Side-chain swaps in an antibody Fv modelled against the GlcT PRD domain

The starting design was an antibody Fv whose heavy chain (HC) and light chain (LC) sat across helices and a connecting loop of the PRD domain of Staphylococcus epidermidis GlcT. All structures and binding outcomes described here were computational predictions, and none came from an assay.

Target sequence: LGEDHVVQAVIESVNIINESGLITDDKNLVVALTDHIIYAYKRLKQHQMITNPFVIETKHLYSNAYNVARKVIDKLNKTLDVHFPEDEIGFIALHIASNSEKLSIH

Starting design: VH: QVQLQESGPGLVKPSQTLSLTCSFSGFSFSNLLYGVGWIRQPSGKGLEWLAVILGTQYHVYNPSLKSRLTISKDTSKNQVSLKITSVTAADTAVYFCAHLFFSYNYFDYWGQGTLVTVSS VL: DIQMTQSTSSLSASVGDRVTITCRASQSVNNQLNWYQQKPGKAVKLLIYYASDLQSGVPSRFSGSGSGTDYTLTISSLQQEDFATYFCQQFFSSPYTFGQGTKLEIK

Co-folded model of the target and the binder:
């Protein structure tokens, strides 16, 4: 059951985000990430790619969130045996940053 | 419910600056994946994308018009503005603003549009 | 710039007909292709995103298909309220261009 496996992987990834200290309340983040990753996984298994034209800007403007998102994607890639493109790091970074009380530009 | 409404001057003379405002409700820029786009439609013609601005400070312009466009937002007023400098008759169109959901790259809610005529 | 071409500018059909509207991109848009409906005096409505995903609240008689450069919008059984102009739009690469539109008229 691919969706149950994906949901479990997202839950484990939220632990990475919580350990980062960027988020104080992960309730909205868990819902948003679960929806996004289920959708992204489905499309990746169909060999389709979602384009994120703002990845470079996200990396620079939200660097702490981006770095945490990279760790999340690394975990998802290993757990789900896939290779999400860098565009997905950008999307996940924006989800993290939207739920952060501190937006880091370091 | 998400709602957007455009406002503009109706009539603008050539060479002047066209200023448009999009007032919205039902979402906020606190979600950095939300944005607002501007699209225009000359009478009897197709749609032309002009610009988007996100809940971040990121924005992007149609390259063919980039030198004449400025998009900005006022998060406290739930407004987005678009300015087009040095207008000509070619800028006569109905101007729409629309909500962008960046995660899925679509414009899911649109305003009804405002007609701007460029005429001497 | 990626050009989006809807080769048919106007199409006549009757209620109950199966209608297909086509859209061709000048290069692959990797399914980052949306369909919109425009009626006079009404706000533009999103129907389909990512080539084939139905927007919430859109009737199931609407469907999208295609890949690469060739995409279609299908209305399986045309209803009175479906007479409108339909636009495709790519969201793969800036500028995010639209097709010219296909006006669907009552036969």
């Amino acid at each position: 059951l691919g969706e149950d496996h994906v949901v479990q992987a997202v839950i484990e990834s939220v632990n990475i985000i919580n350990e980062s200290g960027l988020i104080t309340d992960d309730k909205n983040l868990v819902v948003a990430l679960t929806d996004h990753i289920i959708y992204a996984y489905k499309r990746l298994k169909q060999h389709q790619m979602i384009t994120n034209p703002f990845v470079i800007e996200t990396k620079h403007l939200y660097s702490n969130a981006y770095n945490v998102a990279r760790k999340v994607i690394d975990k998802l890639n290993k757990t789900l045996d896939v290779h999400f493109p860098e565009d997905e790091i950008g999307f996940i970074a924006l989800h993290i940053a939207s739920n952060s009380e501190k937006l880091s530009i370091h | 419910q998400v709602q957007l409404q455009e406002s503009g001057p109706g009539l603008v003379k050539p060479s002047q600056t066209l200023s448009l405002t999009c007032s919205f409700s039902g979402f906020s820029f606190s979600n950095l994946l939300y944005g607002v786009g501007w699209i225009r439609q000359p009478s009897g013609k197709g749609l032309e994308w002009l610009a988007v601005i996100l809940g971040t400070q990121y924005h992007v312009y149609n390259p063919s018009l980039k030198s004449r466009l400025t998009i900005s937002k006022d998060t406290s007023k739930n407004q987005v503005s678009l300015k087009i400098t040095s207008v000509t008759a070619a800028d006569t169109a109905v101007y729409f603003c629309a909500h962008l959901f960046f995660s899925y790259n679509y414009f899911d809610y649109w305003g009804q549009g405002t007609l701007v005529t460029v005429s001497s | 710039d990626i050009q989006m071409t809807q080769s048919t500018s106007s199409l006549s059909a009757s209620v109950g007909d199966r209608v297909t509207i086509t859209c061709r991109a000048s290069q692959s848009v990797n399914n980052q292709l949306n369909w919109y409906q425009q009626k006079p005096g009404k706000a533009v409505k999103l129907l389909i995103y990512y080539a084939s995903d139905l927007q919430s609240g859109v009737p199931s008689r609407f469907s999208g298909s295609g890949s690469g450069t060739d995409y279609t919008l299908t209305i399986s059984s045309l209803q009175q309220e479906d007479f409108a102009t339909y636009f495709c739009q790519q969201f793969f690469s800036s500028p995010y261009t639209f097709g010219q539109g296909t006006k669907l008229e009552i036969k």

Numbering is sequential along each chain, and residues without an HC or LC prefix belong to the target. HC L32, HC L33 and HC F102 covered a largely hydrophobic surface that included F54, Y62, F91 and L94, while CDR-H2 also gathered around F54. HC Y104 and the light chain met the neighbouring region, from helical Y39 and R43 to loop residues Q48 and M49. Each candidate was built on, and compared with, the best design so far, termed the incumbent.

(1) The swap HC Y104->V replaced a CDR-H3 tyrosine that rested against target Y39. In the prediction, the mutant looked like a step backward, and the starting design remained the incumbent. The valine could not be placed reliably, so the cause was uncertain, although a short branched side chain would probably struggle to replace a contact between two aromatic residues.

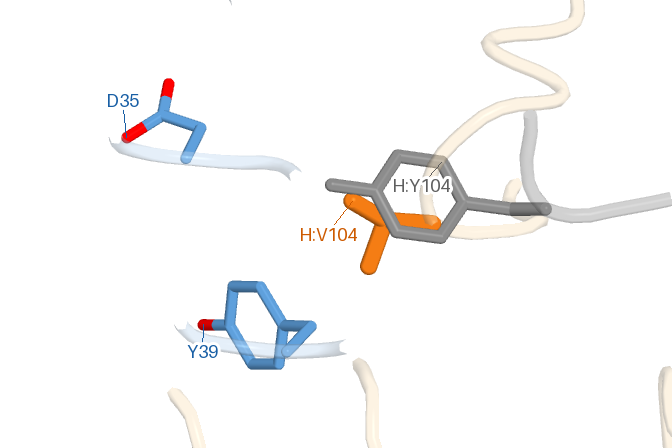
HC Y104->V beside target D35 and Y39, with the old side chain in gray, the new one in orange and target residues in blue. Here and below, any dashes link polar atoms that lie close in one sampled model; only those that persist from model to model count as bonds in the text.

(2) LC Y50->V shortened a CDR-L2 residue that lay against target R43 and Q48. Introducing it gave a slight improvement in predicted binding, and this candidate became the incumbent. The valine kept only the R43 contact, but HC Y58 gained hydrogen bonds to target T58, and LC Q32 met target I50. The benefit may have come from this resettling of the interface more than from valine itself.

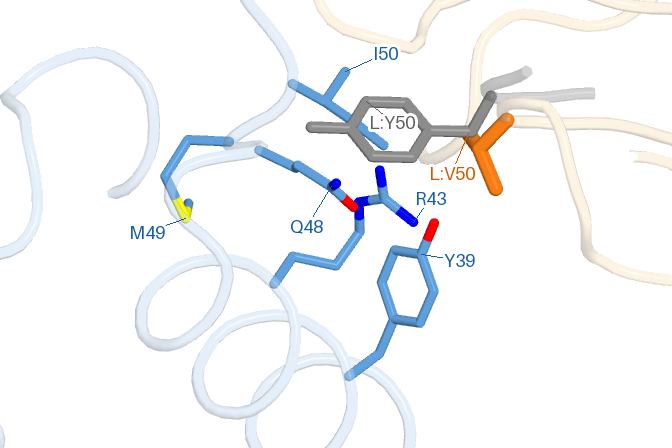
LC Y50->V with target Y39, R43, Q48, M49 and I50.

(3) HC N31->S altered a CDR-H1 asparagine that only grazed target S98. The swap seemed to hurt predicted binding severely and was not kept. No dependable placement emerged for the serine, and the asparagine's marginal contact did not explain so large a loss.

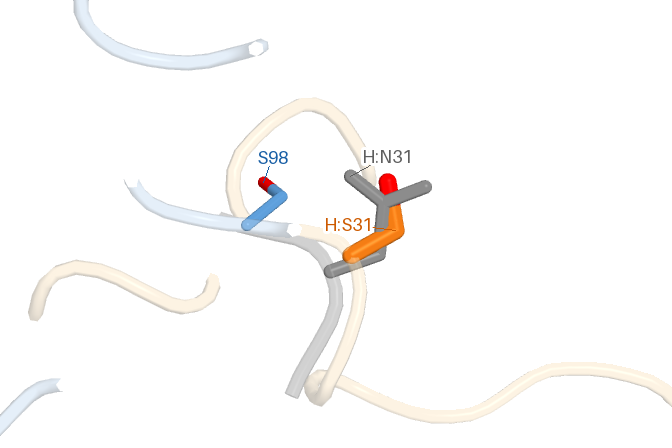
HC N31->S near target S98.

(4) This candidate combined HC H59->K in CDR-H2 with HC F102->L and HC S103->E in CDR-H3. The histidine had brushed target F54, the phenylalanine had contacted N52, P53, F54, F91 and L94, and the serine had hydrogen-bonded to H36. The triple mutant looked like an improvement in the model and became the incumbent. The lysine made no consistent contact and the leucine retained only F54, whereas the glutamate lay against H36 and hydrogen-bonded to both H36 and H95. Elsewhere, HC Y58 switched its hydrogen bonding from target T58 to E57, HC N105 bonded to the T51 backbone, and LC D53 bonded to Y39. A carboxylate bridging two histidines was a plausible source of the gain, but no swap was tested alone.

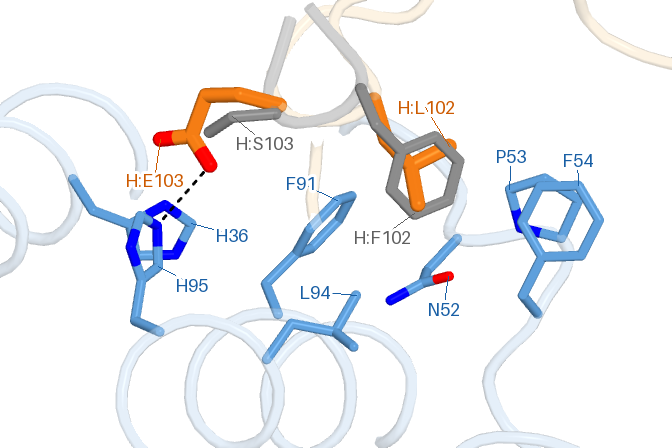
HC F102->L and HC S103->E among target H36, P53, F54, F91, L94 and H95.

(5) HC Q57->G and HC Y58->G in CDR-H2 were combined with the reversion LC V50->Y. The glutamine had lacked a stable partner, the tyrosine had contacted target F54 and E57 and hydrogen-bonded to the latter, and the valine had rested on I50. Introducing the three improved predicted binding, and all were carried forward. HC G57 skimmed target E57, while HC G58 bonded to it through the glycine backbone. LC Y50 spanned R43, Q48 and I50. In addition, HC L102 reached target F91, HC N105 met I50, and LC Q32 bonded to the T51 backbone. Glycine's conformational freedom may have let the loop approach E57, though its share of the gain could not be separated from the tyrosine's.

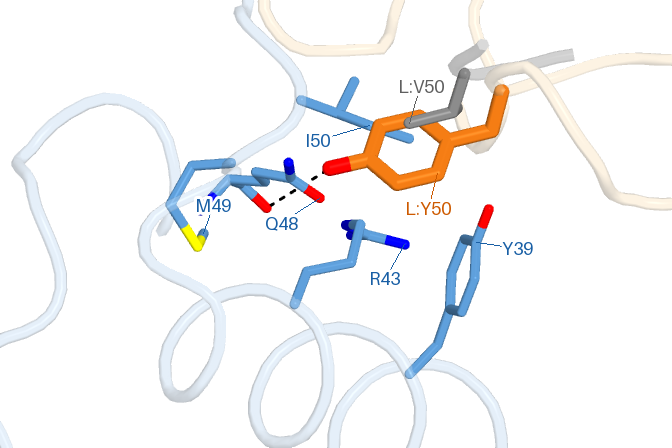
LC V50->Y with target Y39, R43, Q48, M49 and I50.

(6) HC G58->F, HC Y104->L and LC Q32->N were made together. The glycine had bonded to target E57, the tyrosine had leaned on Y39, and the CDR-L1 glutamine had contacted I50 and T51, hydrogen-bonding to the latter's backbone and side chain. The set seemed to hurt modelled binding and was dropped. The phenylalanine spread over F54, E57, T58, L61 and Y62, but the leucine left Y39 and merely brushed R43 and I50, and the asparagine bonded only to the M49 backbone. LC N31 and LC Y50 both lost target Q48, although the LC F91 backbone gained a bond to T51. A poorer hold on Y39 and the target loop probably outweighed the added packing.

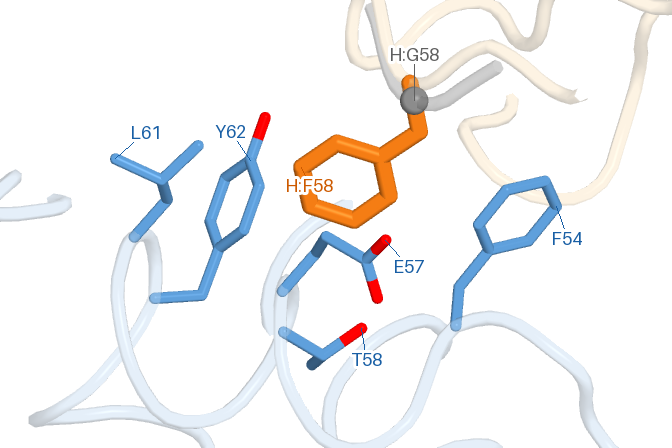
HC G58->F with target F54, E57, T58, L61 and Y62.

(7) HC S30->N and HC L33->S in CDR-H1 accompanied the framework swap LC Y49->V. The serine and tyrosine had made glancing contact with target S98 and Y39, respectively, while the leucine had nestled against F91, L94 and H95. Computationally, this mutant looked like a large step backward, and the incumbent stood. HC N30 still grazed S98, HC S33 scarcely reached L94, and LC V49 had no lasting contact. Other contacts were exchanged, with HC E103 gaining target F91 and HC G58 losing its bond to E57. Placing a small polar residue on a hydrophobic patch was the likeliest cause, although that swap was not isolated.

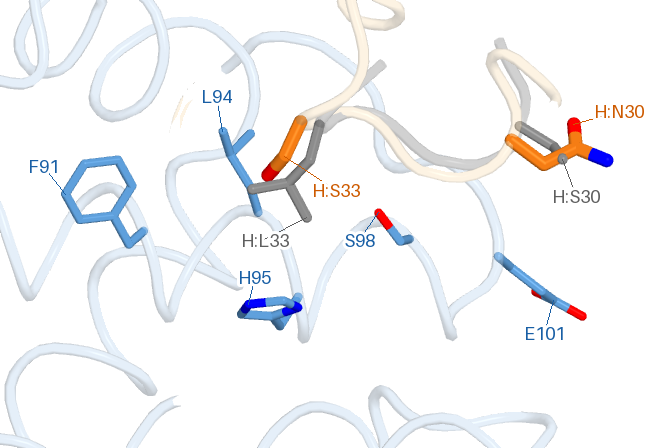
HC L33->S and HC S30->N with target F91, L94, H95, S98 and E101.

(8) LC F91->T replaced a CDR-L3 phenylalanine in faint contact with target T51. Introducing it produced no appreciable shift in predicted binding, and the incumbent was retained. The threonine backbone bonded to T51, HC V60 gained target P53, and LC Q32 gained packing against M49. However, HC G58 lost its E57 bond and HC N105 lost I50 and T51, so gains and losses may have cancelled.

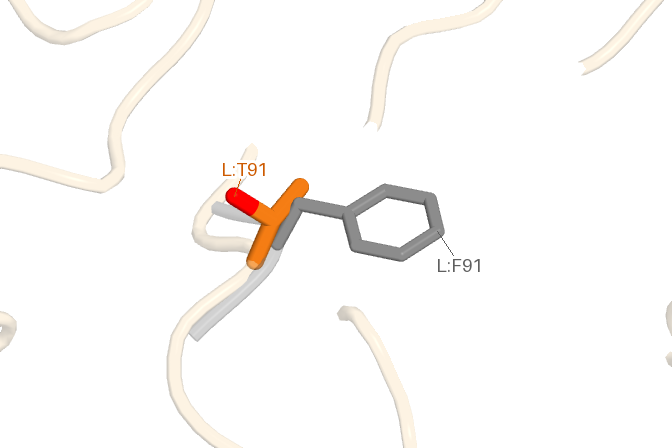
LC F91->T, with no target residue near enough to be drawn.

(9) LC N31->H changed a CDR-L1 asparagine that sat against target Q48. The swap seemed to help predicted binding slightly and entered the incumbent. Histidine preserved the packing and added a hydrogen bond to Q48. Its ring can donate or accept such a bond, which probably suited the glutamine amide.

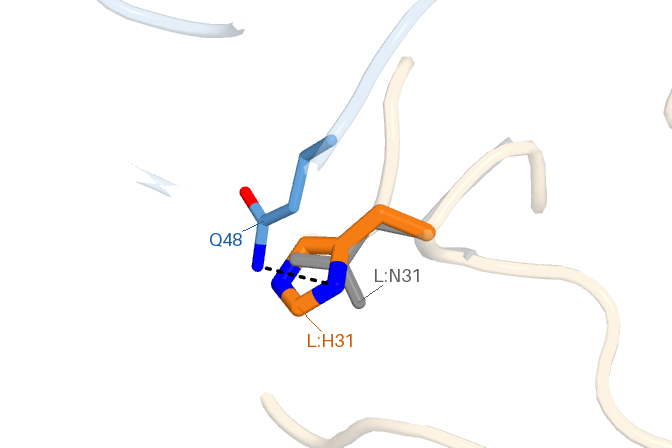
LC N31->H beside target Q48.

(10) LC F91->T was repeated on the new incumbent, where the phenylalanine again only skimmed target T51. The mutant looked like a step backward in the prediction and was not kept. The threonine hardly reached T51, HC N105 again lost I50 and T51, and LC H31 lost its bond to Q48. New contacts between CDR-H1 and target S104 and I105, and between HC E103 and target I50, apparently did not compensate. The effect of this swap thus seemed to depend on its background.

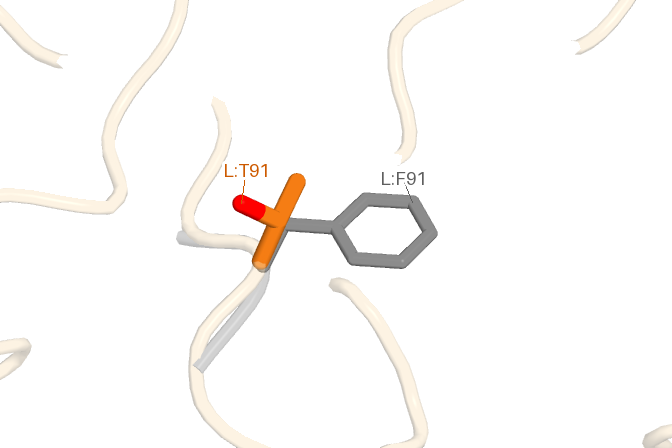
LC F91->T, shown without target residues because none lay close enough.

(11) HC L100->Y enlarged a CDR-H3 residue that had no persistent target contact. Introducing it left computed binding about the same, and the leucine stayed. The tyrosine just reached target F54. HC L32, HC V60 and HC L102 gained target E101, P53 and N52, respectively, while HC L33 lost target F91. The position was probably too peripheral for the ring to add much.

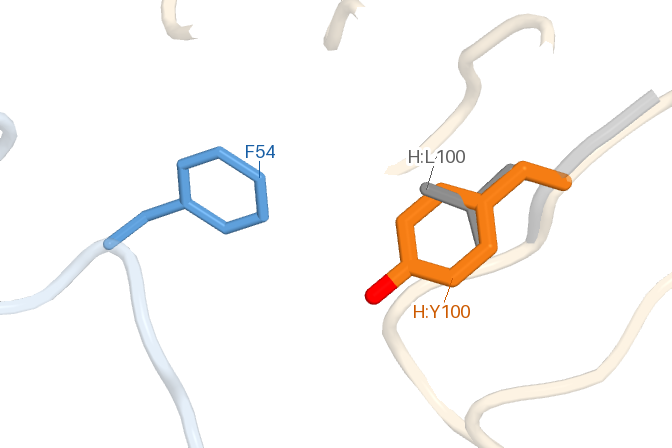
HC L100->Y near target F54.

(12) HC G58->F, now alone, replaced the glycine whose backbone bonded to target E57. The swap seemed not to matter for predicted binding and was not adopted. The ring contacted F54, E57, T58, L61 and Y62, apparently an even trade for the hydrogen bond. This suggested that the decline in candidate 6 arose from HC Y104->L, LC Q32->N or both, although the backgrounds differed slightly.

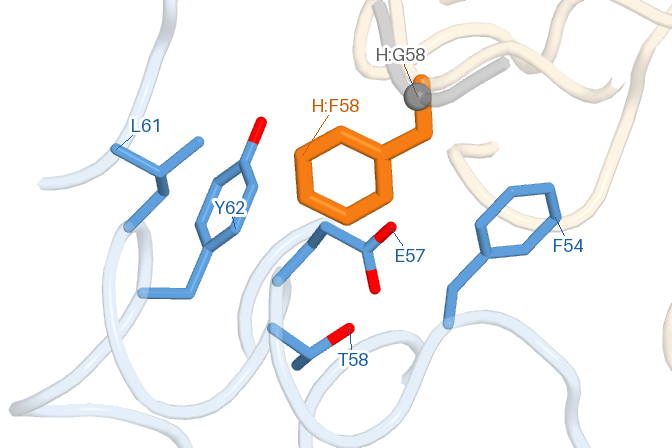
HC G58->F among target F54, E57, T58, L61 and Y62.

(13) This candidate carried HC T56->S in CDR-H2, LC D53->S in CDR-L2 and LC F92->Y in CDR-L3. The threonine had touched target Y62, the aspartate had hydrogen-bonded to Y39, and the phenylalanine had engaged T51 through packing and a bond from its own backbone. In the model the mutant looked equivalent to the incumbent, which was retained. HC S56 and LC Y92 reproduced the earlier contacts, whereas LC S53 disengaged. New contacts from HC K59 to target E57, HC V60 to P53 and LC N30 to H47 may have offset that loss.

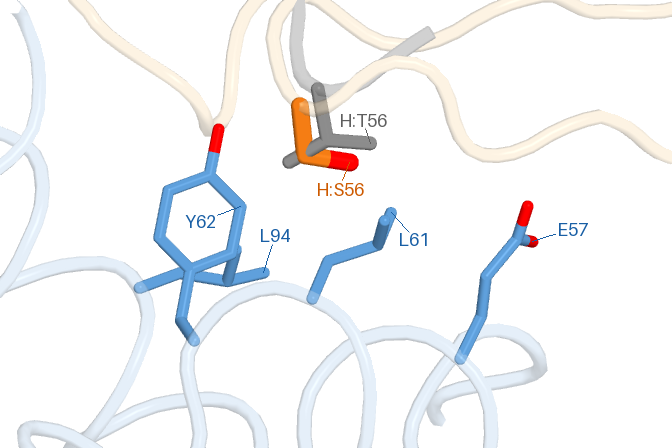
HC T56->S with target E57, L61, Y62 and L94.

(14) HC V52->Y in CDR-H2 was combined with HC N105->Y in CDR-H3 and LC Y50->D. The valine had grazed target F54, the asparagine had contacted I50 and bonded to the T51 backbone, and the tyrosine had covered R43, Q48 and I50. Introducing them gave no clear shift in predicted binding, and none was kept. HC Y52 settled against F54, HC Y105 preserved the T51 bond and reached target F91, and LC D50 contacted and hydrogen-bonded to Y39. CDR-H1 gained packing against target L94, L103 and I105, but LC H31 lost its Q48 bond, and LC Q32 lost I50 and its M49 backbone bond. Added hydrophobic contact appeared to balance a looser grip on the target loop.

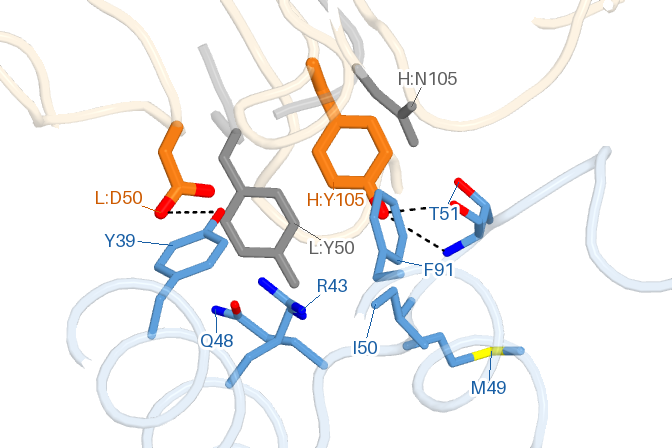
LC Y50->D and HC N105->Y with target Y39, R43, Q48, I50, T51 and F91.

The best design overall was candidate 9, which differed from the start by HC Q57->G, HC Y58->G, HC H59->K, HC F102->L, HC S103->E and LC N31->H. It was predicted to bind far better than the starting design, and its interface was modelled with confidence.

Final design: VH: QVQLQESGPGLVKPSQTLSLTCSFSGFSFSNLLYGVGWIRQPSGKGLEWLAVILGTGGKVYNPSLKSRLTISKDTSKNQVSLKITSVTAADTAVYFCAHLFLEYNYFDYWGQGTLVTVSS VL: DIQMTQSTSSLSASVGDRVTITCRASQSVNHQLNWYQQKPGKAVKLLIYYASDLQSGVPSRFSGSGSGTDYTLTISSLQQEDFATYFCQQFFSSPYTFGQGTKLEIK

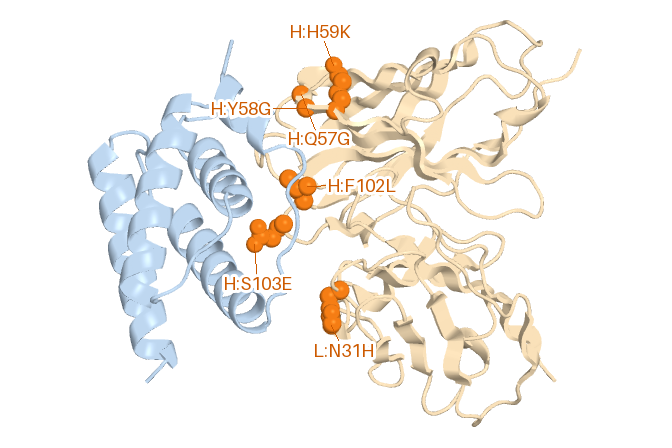
The final complex, with the target in pale blue, the Fv in pale orange and side chains that differ from the start as orange spheres.

Taken together, the predictions favored hydrophobic cover for target F54, Y62, F91 and L94, supplied chiefly by HC L32, HC L33, HC L54, HC V60 and HC L102. Beside this patch they favored an aromatic residue, HC Y104, against target Y39. The better designs also had a carboxylate, HC E103, between target H36 and H95, although it arrived with other swaps. The target loop from Q48 to T51 was best served by hydrogen-bonding partners, namely LC H31, LC Q32, HC N105 and the LC F92 backbone, with LC Y50 packed alongside. Near target E57, either glycine or phenylalanine was acceptable at HC position 58.

The predictions disfavored small aliphatic replacements for HC Y104, serine in place of HC N31, and threonine in place of LC F91 once LC H31 was present. On the weaker evidence of combined swaps, they also argued against making HC L33 small and polar or shortening LC Q32. Extra aromatic bulk around target F54 added contacts but brought no predicted advantage.